The binder covers a largely hydrophobic surface of a bacterial Rrf2 family transcriptional regulator, where helices present aromatic and aliphatic side chains between flanking loops and charged residues. All structures and binding effects described here are computed, not measured.

Target sequence: MLSLKGDKMQISSQTEYALRALAALALAEHEKPLSISEICKTQKLPPKYIEQIFRKLKKTGLVISIHGSKGGYKLGKDISEISLRDIMASLGENFGSSVCKSNTNYCIGLPCIYESLWDEIGKHLNSYFDSIKLDYIISKY

Starting binder, the first working design: GKKFSLKDFFKSKDSKEAEAELLAFFDYLFRFFVKFGLKEKAEELFEDFSKIIKRQAKKSKNSEDFKKLLEVFEEYKKEYEEDLKKN

In silico complex, binder last:
Amino acid sequence: MLSLKGDKMQISSQTEYALRALAALALAEHEKPLSISEICKTQKLPPKYIEQIFRKLKKTGLVISIHGSKGGYKLGKDISEISLRDIMASLGENFGSSVCKSNTNYCIGLPCIYESLWDEIGKHLNSYFDSIKLDYIISKY
Amino acid sequence: GKKFSLKDFFKSKDSKEAEAELLAFFDYLFRFFVKFGLKEKAEELFEDFSKIIKRQAKKSKNSEDFKKLLEVFEEYKKEYEEDLKKN
């Protein structure tokens, strides 16, 4: 829950760090692989945290590891094909849907007048974030 | 930080509490988009939400509740648009 008094609703640190790290890969000269050390130096990111993030991104194919002395990481997809939703989902983040339709006792009583609204909003948010591609985000750097 | 949950908002018994959590959610999205230079996306999303609420209000037996919610969104939208022009 976001508090306007002092506790700010924030974008997950994982998502922000992932975006900056992926941007570094996208901007690498001739798409050469970058080590985590190189990424963290240029983006001023915490190496241990980036290692954890990259394990998640590798599982979903957003980055791939390249072996050898000139190895490192590179993007696993074109920057026009990587959406903000893909990044968030790889990190375990998404906009959920209502559970009231599952025929459980999670609902608080009479039919919720907002149930249809929140289903539509949740679906819209997932679709909207899927439409925001990494090439667009980078173009705003 | 806490993550906004549609499930928690759905469970709210107090309409002012639900309203506050919704505004907090929009503030979360605004800050995210502004941080990455995507303020136009925040404006576009706000317009999309207004349209969604209007559509739901026309379908619902509880159109007064949705009209009140729409008024809150439009007020908050004006505040965000003024802030975006200054930044």

## Variant 1

Binder Leu45, in helix 3, rests on target Leu125 and Tyr128, while Glu21 and Arg31 have no steady partners. Is there a binding penalty from Glu21 to Asp, Arg31 to Phe and Leu45 to Lys?

Yes, a large predicted penalty. The binder shifts, Asp21 meets target Trp118, and Phe31 finds no partner. Lys45 hydrogen-bonds to target His124 but leaves Leu125. A charge probably suits this hydrophobic site poorly, though no mutation is isolated.

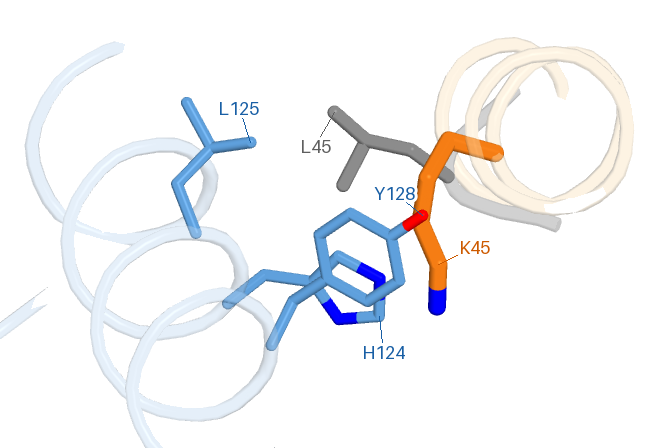
Leu45 to Lys near His124, Leu125 and Tyr128, with the old side chain gray, the new one orange and target residues blue. Only one of the repeated predictions is pictured each time, with dashes for its possible hydrogen bonds; the discussion ignores those that don't recur across predictions.

## Variant 2

Binder Gln56 hydrogen-bonds to target Ser116 and Glu120, and Phe66, in helix 4, lies against target Tyr114 and Leu117. Would Leu45 to Met, Gln56 to Glu and Phe66 to Leu gain or lose affinity?

They likely lose affinity. Met45 lets go of target Leu125, Leu66 trades its partners for Ile113, and Glu56 puts negative charge beside Glu120. Any of these could contribute.

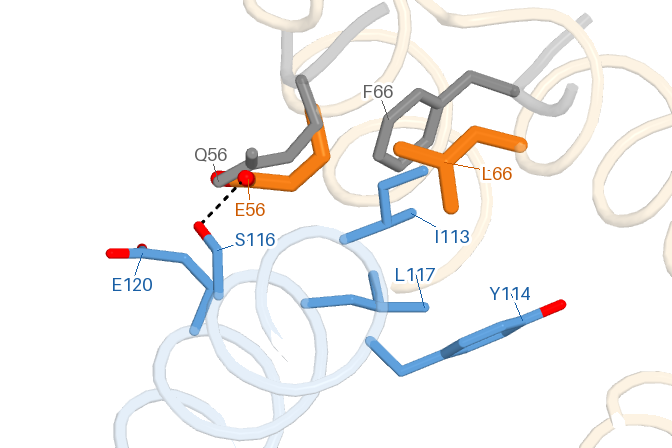
Gln56 to Glu and Phe66 to Leu, with target Tyr114, Ser116, Leu117 and Glu120.

## Variant 3

In the binder's opening loop, Lys3 has no steady partner and Phe4 touches target Met9. Phe25, in helix 2, meets target Met9, Phe95 and Leu125. Do Lys3 to Ile, Phe4 to Met and Phe25 to Tyr make binding less effective?

No, it is predicted to be about equally effective. As the binder repositions, Met4 disengages and Tyr25 keeps only target Leu125. Ile3 reaches target Glu93 and Phe95, perhaps compensating.

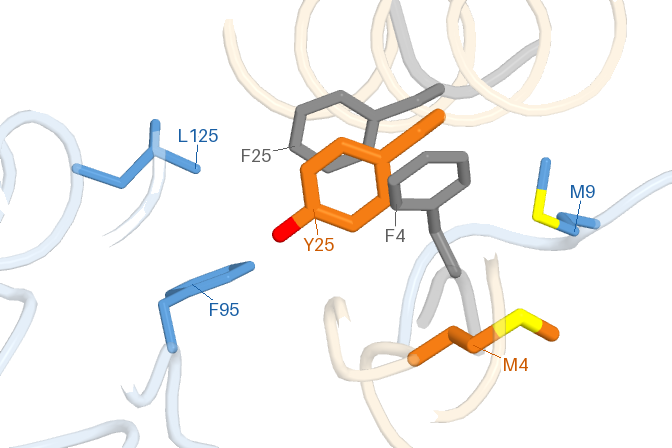
Phe25 to Tyr and Phe4 to Met, with target Met9, Phe95 and Leu125.

## Variant 4

Binder Phe10, in helix 1, makes no lasting target contact. Is the interaction likely to be reinforced by Phe10 to Leu?

No, it is likely left as is. Leu10 reaches target Trp118, but binder Phe32 loses target Leu84, possibly an even trade.

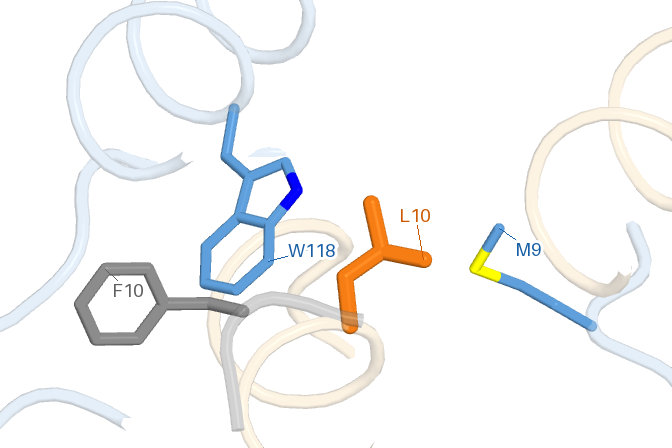
Phe10 to Leu near target Met9 and Trp118, with the old binder overlaid on the new pose.

## Variant 5

In binder helix 2, Glu19 lacks a steady partner and Leu22 touches target Trp118. Leu38, in the next loop, meets target Tyr136 and Lys140. Are Glu19 to His, Leu22 to Phe and Leu38 to Met enhancing, neutral or detrimental?

Enhancing, by prediction, and this becomes the working design. In an adjusted pose, His19 hydrogen-bonds to target Tyr114, as does binder Ser15. Phe22 adds target Ile121, and Met38 adds Ile137. Fuller hydrophobic coverage and the new bonds plausibly help, but credit cannot be divided.

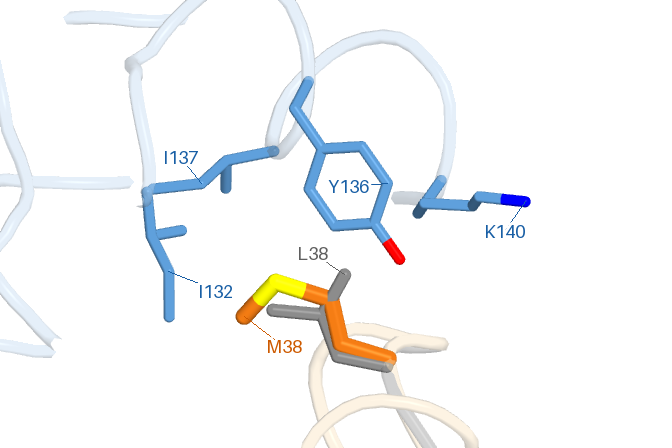
Leu38 to Met, with target Tyr136, Ile137 and Lys140.

## Variant 6

Binder Ser12 and Lys13 graze the target loop around Ile108, and Ser15 bonds to target Tyr114. Is there any penalty from Ser12 to Gly, Lys13 to Arg and Ser15 to Tyr?

None is predicted, and no bonus either. The binder moves, and none of the new residues holds a contact, so the Ser15 bond seems dispensable.

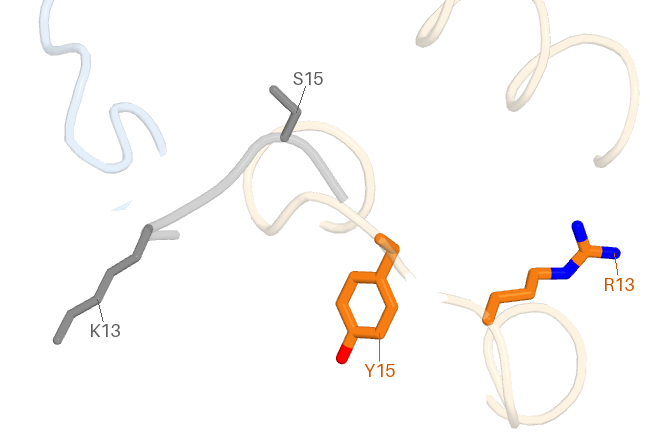
Ser15 to Tyr and Lys13 to Arg, with the old binder overlaid on the new pose and no target residue near enough to draw.

## Variant 7

Binder Leu45 still sits against target Leu125 and Tyr128. Does Leu45 to Pro stand to gain or lose affinity?

It likely loses a great deal. Pro45 keeps only Tyr128, and proline may also distort helix 3. Lysine, methionine and proline all forfeit Leu125 in poorer variants, suggesting that this contact matters.

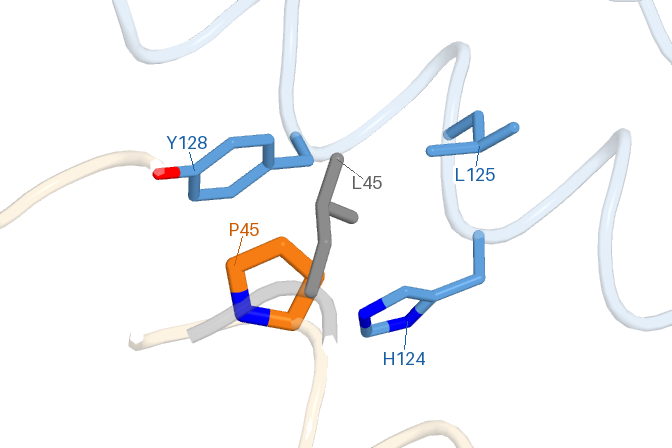
Leu45 to Pro, with target His124, Leu125 and Tyr128.

## Variant 8

Binder Ala24, in helix 2, just brushes target Leu4 and Met9. Does Ala24 to Met render the binder less effective?

No, predicted binding is much the same. Met24 only skims target Lys8, so its added bulk apparently finds no pocket.

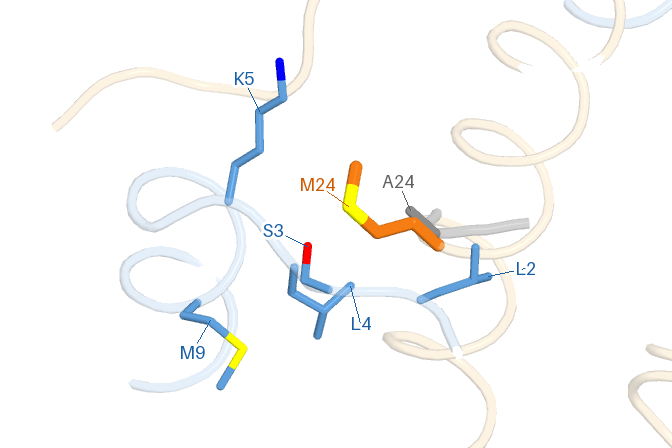
Ala24 to Met, with target Leu4, Lys5 and Met9.

## Variant 9

Binder Phe22 lies against target Trp118 and Ile121. Would Phe22 to Tyr reinforce the interaction?

No, it is likely left unchanged. With the binder resettled, Tyr22 keeps Trp118 and exchanges Ile121 for Tyr114. Either ring seems able to cover this aromatic patch.

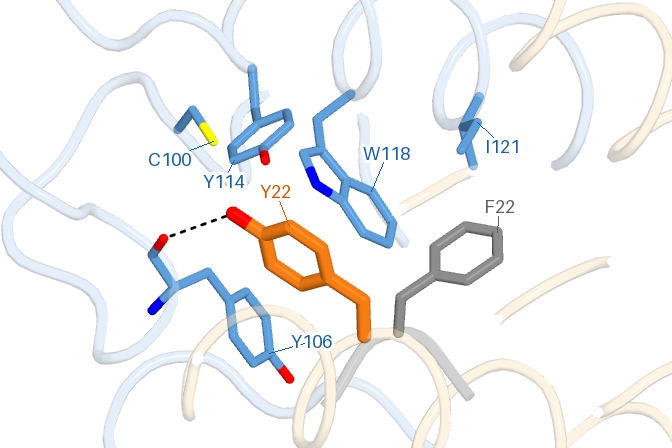
Phe22 to Tyr, with target Tyr114, Trp118 and Ile121.

## Variant 10

Binder Leu69, in helix 4, now has only glancing contact with target Leu117. Is Leu69 to Val enhancing, neutral or detrimental?

Detrimental, in the prediction. Val69 touches target Tyr114, but the binder shifts and its Ser15 and Ala18 lose that ring. Valine is shorter and less suited to helices, so it may alter the binder's own packing.

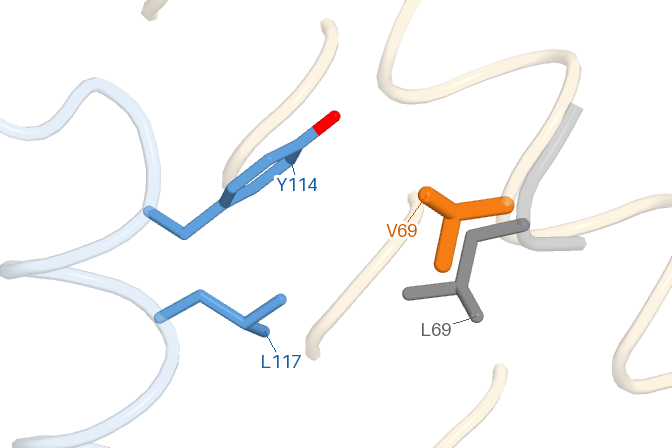
Leu69 to Val, with target Tyr114 and Leu117.

## Variant 11

Binder Tyr28, in helix 2, leans on the target loop at Met9, Gln10 and Ile11. Does Tyr28 to Asn carry a binding penalty?

No, it brings a predicted bonus and joins the working design. Asn28 keeps Gln10 and hydrogen-bonds to the backbone of Ile11. As the binder reseats, its Leu29 gains target Ile11 and its Phe32 gains Glu16, although Phe4, Phe9 and Phe10 lose contacts. A small amide probably suits exposed backbone and lets the helix settle closer.

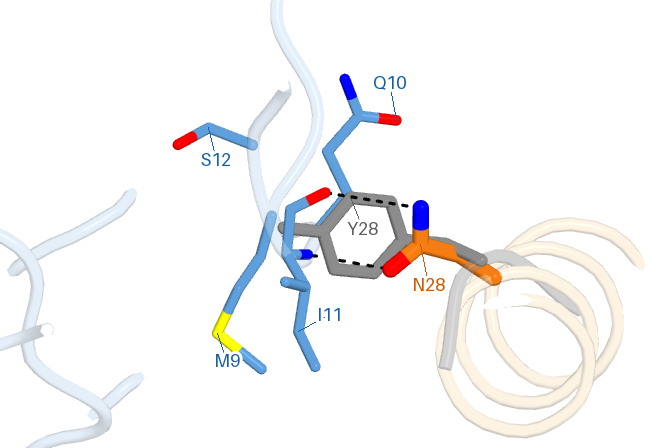
Tyr28 to Asn, with target Met9, Gln10 and Ile11.

## Variant 12

Binder Phe33, in helix 2, nestles against target Phe129 and Ile132. Is Phe33 to Tyr likely to gain or lose affinity?

It is likely to lose heavily. Tyr33 keeps both partners and adds target Tyr128, while binder Lys41 loses Ile132. These contacts hardly explain the drop; burying an unpaired hydroxyl may be the cost.

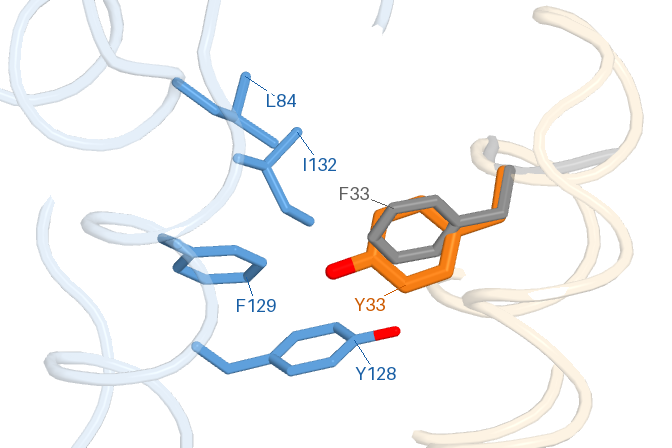
Phe33 to Tyr, with target Tyr128, Phe129 and Ile132.

## Variant 13

Binder Leu29 touches target Ile11 and Leu125, loop residue Asn62 touches target Ile113, and Glu75 has no steady partner. Do Leu29 to Ile, Asn62 to His and Glu75 to Ala weaken binding?

No, predicted binding holds. Ile29 keeps its partners and adds target Phe95, His62 stays on Ile113, and Ala75 remains uninvolved. The preserved contacts probably explain the tolerance.

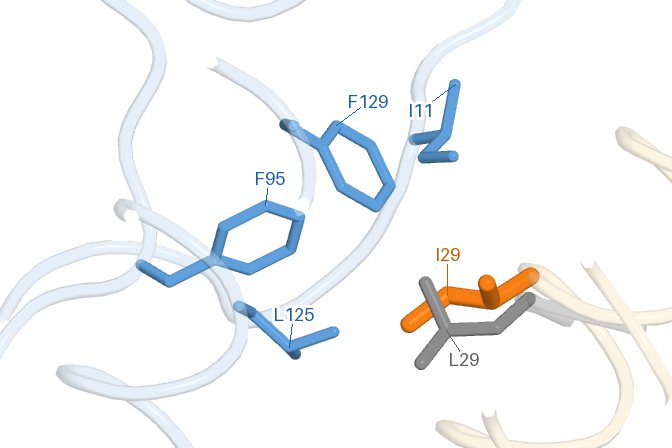
Leu29 to Ile, with target Ile11, Phe95 and Leu125.

## Variant 14

Binder Phe66 covers target Tyr114 and Leu117. Is the interaction strengthened by Phe66 to Trp?

No, it is likely undermined severely. Trp66 keeps both and adds target Ile113, but binder Phe25 loses target Trp118. The larger ring may crowd the interface, though the contacts alone do not establish this.

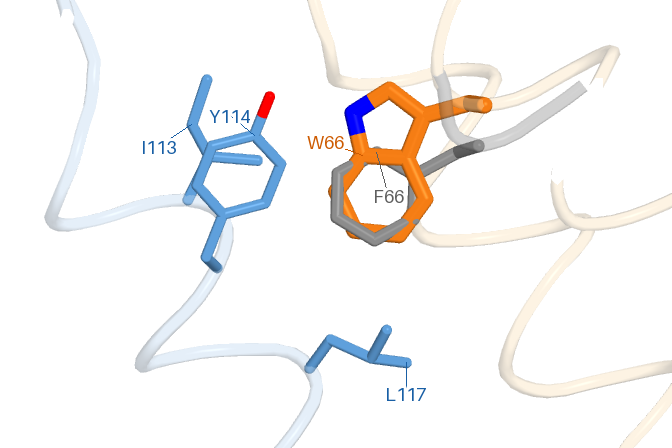
Phe66 to Trp, with target Ile113, Tyr114 and Leu117.

## Variant 15

Binder Glu40, in helix 3, hydrogen-bonds to target Tyr136 and forms a salt bridge with Lys140. Is Glu40 to Asp enhancing, neutral or detrimental?

Neutral, as modelled. The shorter Asp40 keeps the hydrogen bond but loses the salt bridge, which apparently contributes little.

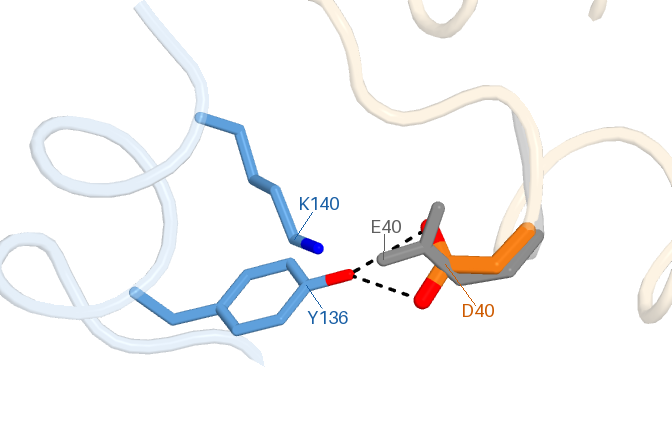
Glu40 to Asp, with target Tyr136 and Lys140.

## Variant 16

Binder Glu21 now forms a salt bridge with target Lys8. Phe22 touches target Leu117, Trp118 and Ile121, and Phe32 touches Ile11, Glu16, Leu19 and Leu84. Is there a penalty from Glu21 to Asp, Phe22 to Tyr and Phe32 to Leu?

Yes, a large predicted one. Asp21 loses the salt bridge, Leu32 misses target Leu84, and Tyr22 exchanges Leu117 and Ile121 for Met9. Binder His19 also loses its bond to target Tyr114. Tyr22 alone was neutral on an earlier design, which points tentatively to the other mutations or the combination.

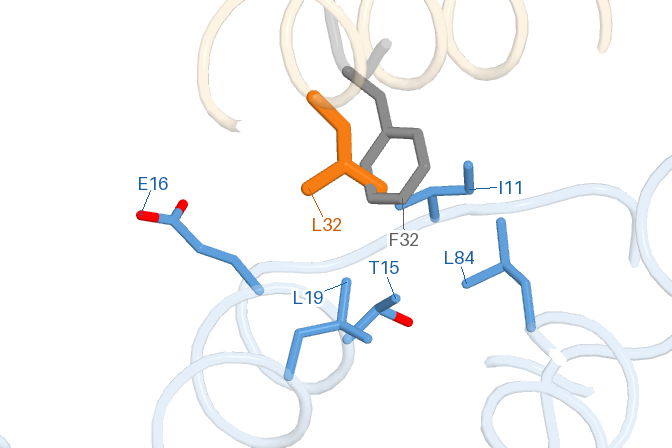
Phe32 to Leu, with target Ile11, Glu16, Leu19 and Leu84.

## The resulting design

Variant 11 is the best overall, carrying Glu19 to His, Leu22 to Phe, Tyr28 to Asn and Leu38 to Met. Its predicted binding is far better than the start's, and its modelled interface is confident.

Final sequence: GKKFSLKDFFKSKDSKEAHAEFLAFFDNLFRFFVKFGMKEKAEELFEDFSKIIKRQAKKSKNSEDFKKLLEVFEEYKKEYEEDLKKN

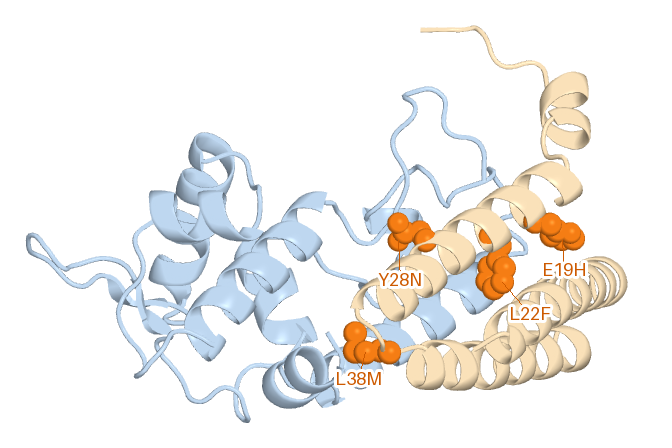
The whole final complex, with the target pale blue, the binder pale orange and side chains that differ from the start as orange spheres.

## What this target wants

The predictions favor closely fitted hydrophobic side chains: binder Leu45 on target Leu125 and Tyr128, Phe33 on Phe129 and Ile132, and Phe66 on Tyr114 and Leu117, with Leu69 retained nearby. Target Trp118 accepts phenylalanine or tyrosine at binder position 22, and a small amide at position 28 suits the backbone of target Ile11. Binder His19, Met38, Glu21, Phe32 and Gln56 look worth keeping, though they were only changed in groups.

They disfavor proline at binder position 45, a hydroxyl at 33, tryptophan at 66 and valine at 69, and less certainly a charge at 45 or an acid beside target Glu120. Extra contacts alone do not ensure better predicted binding.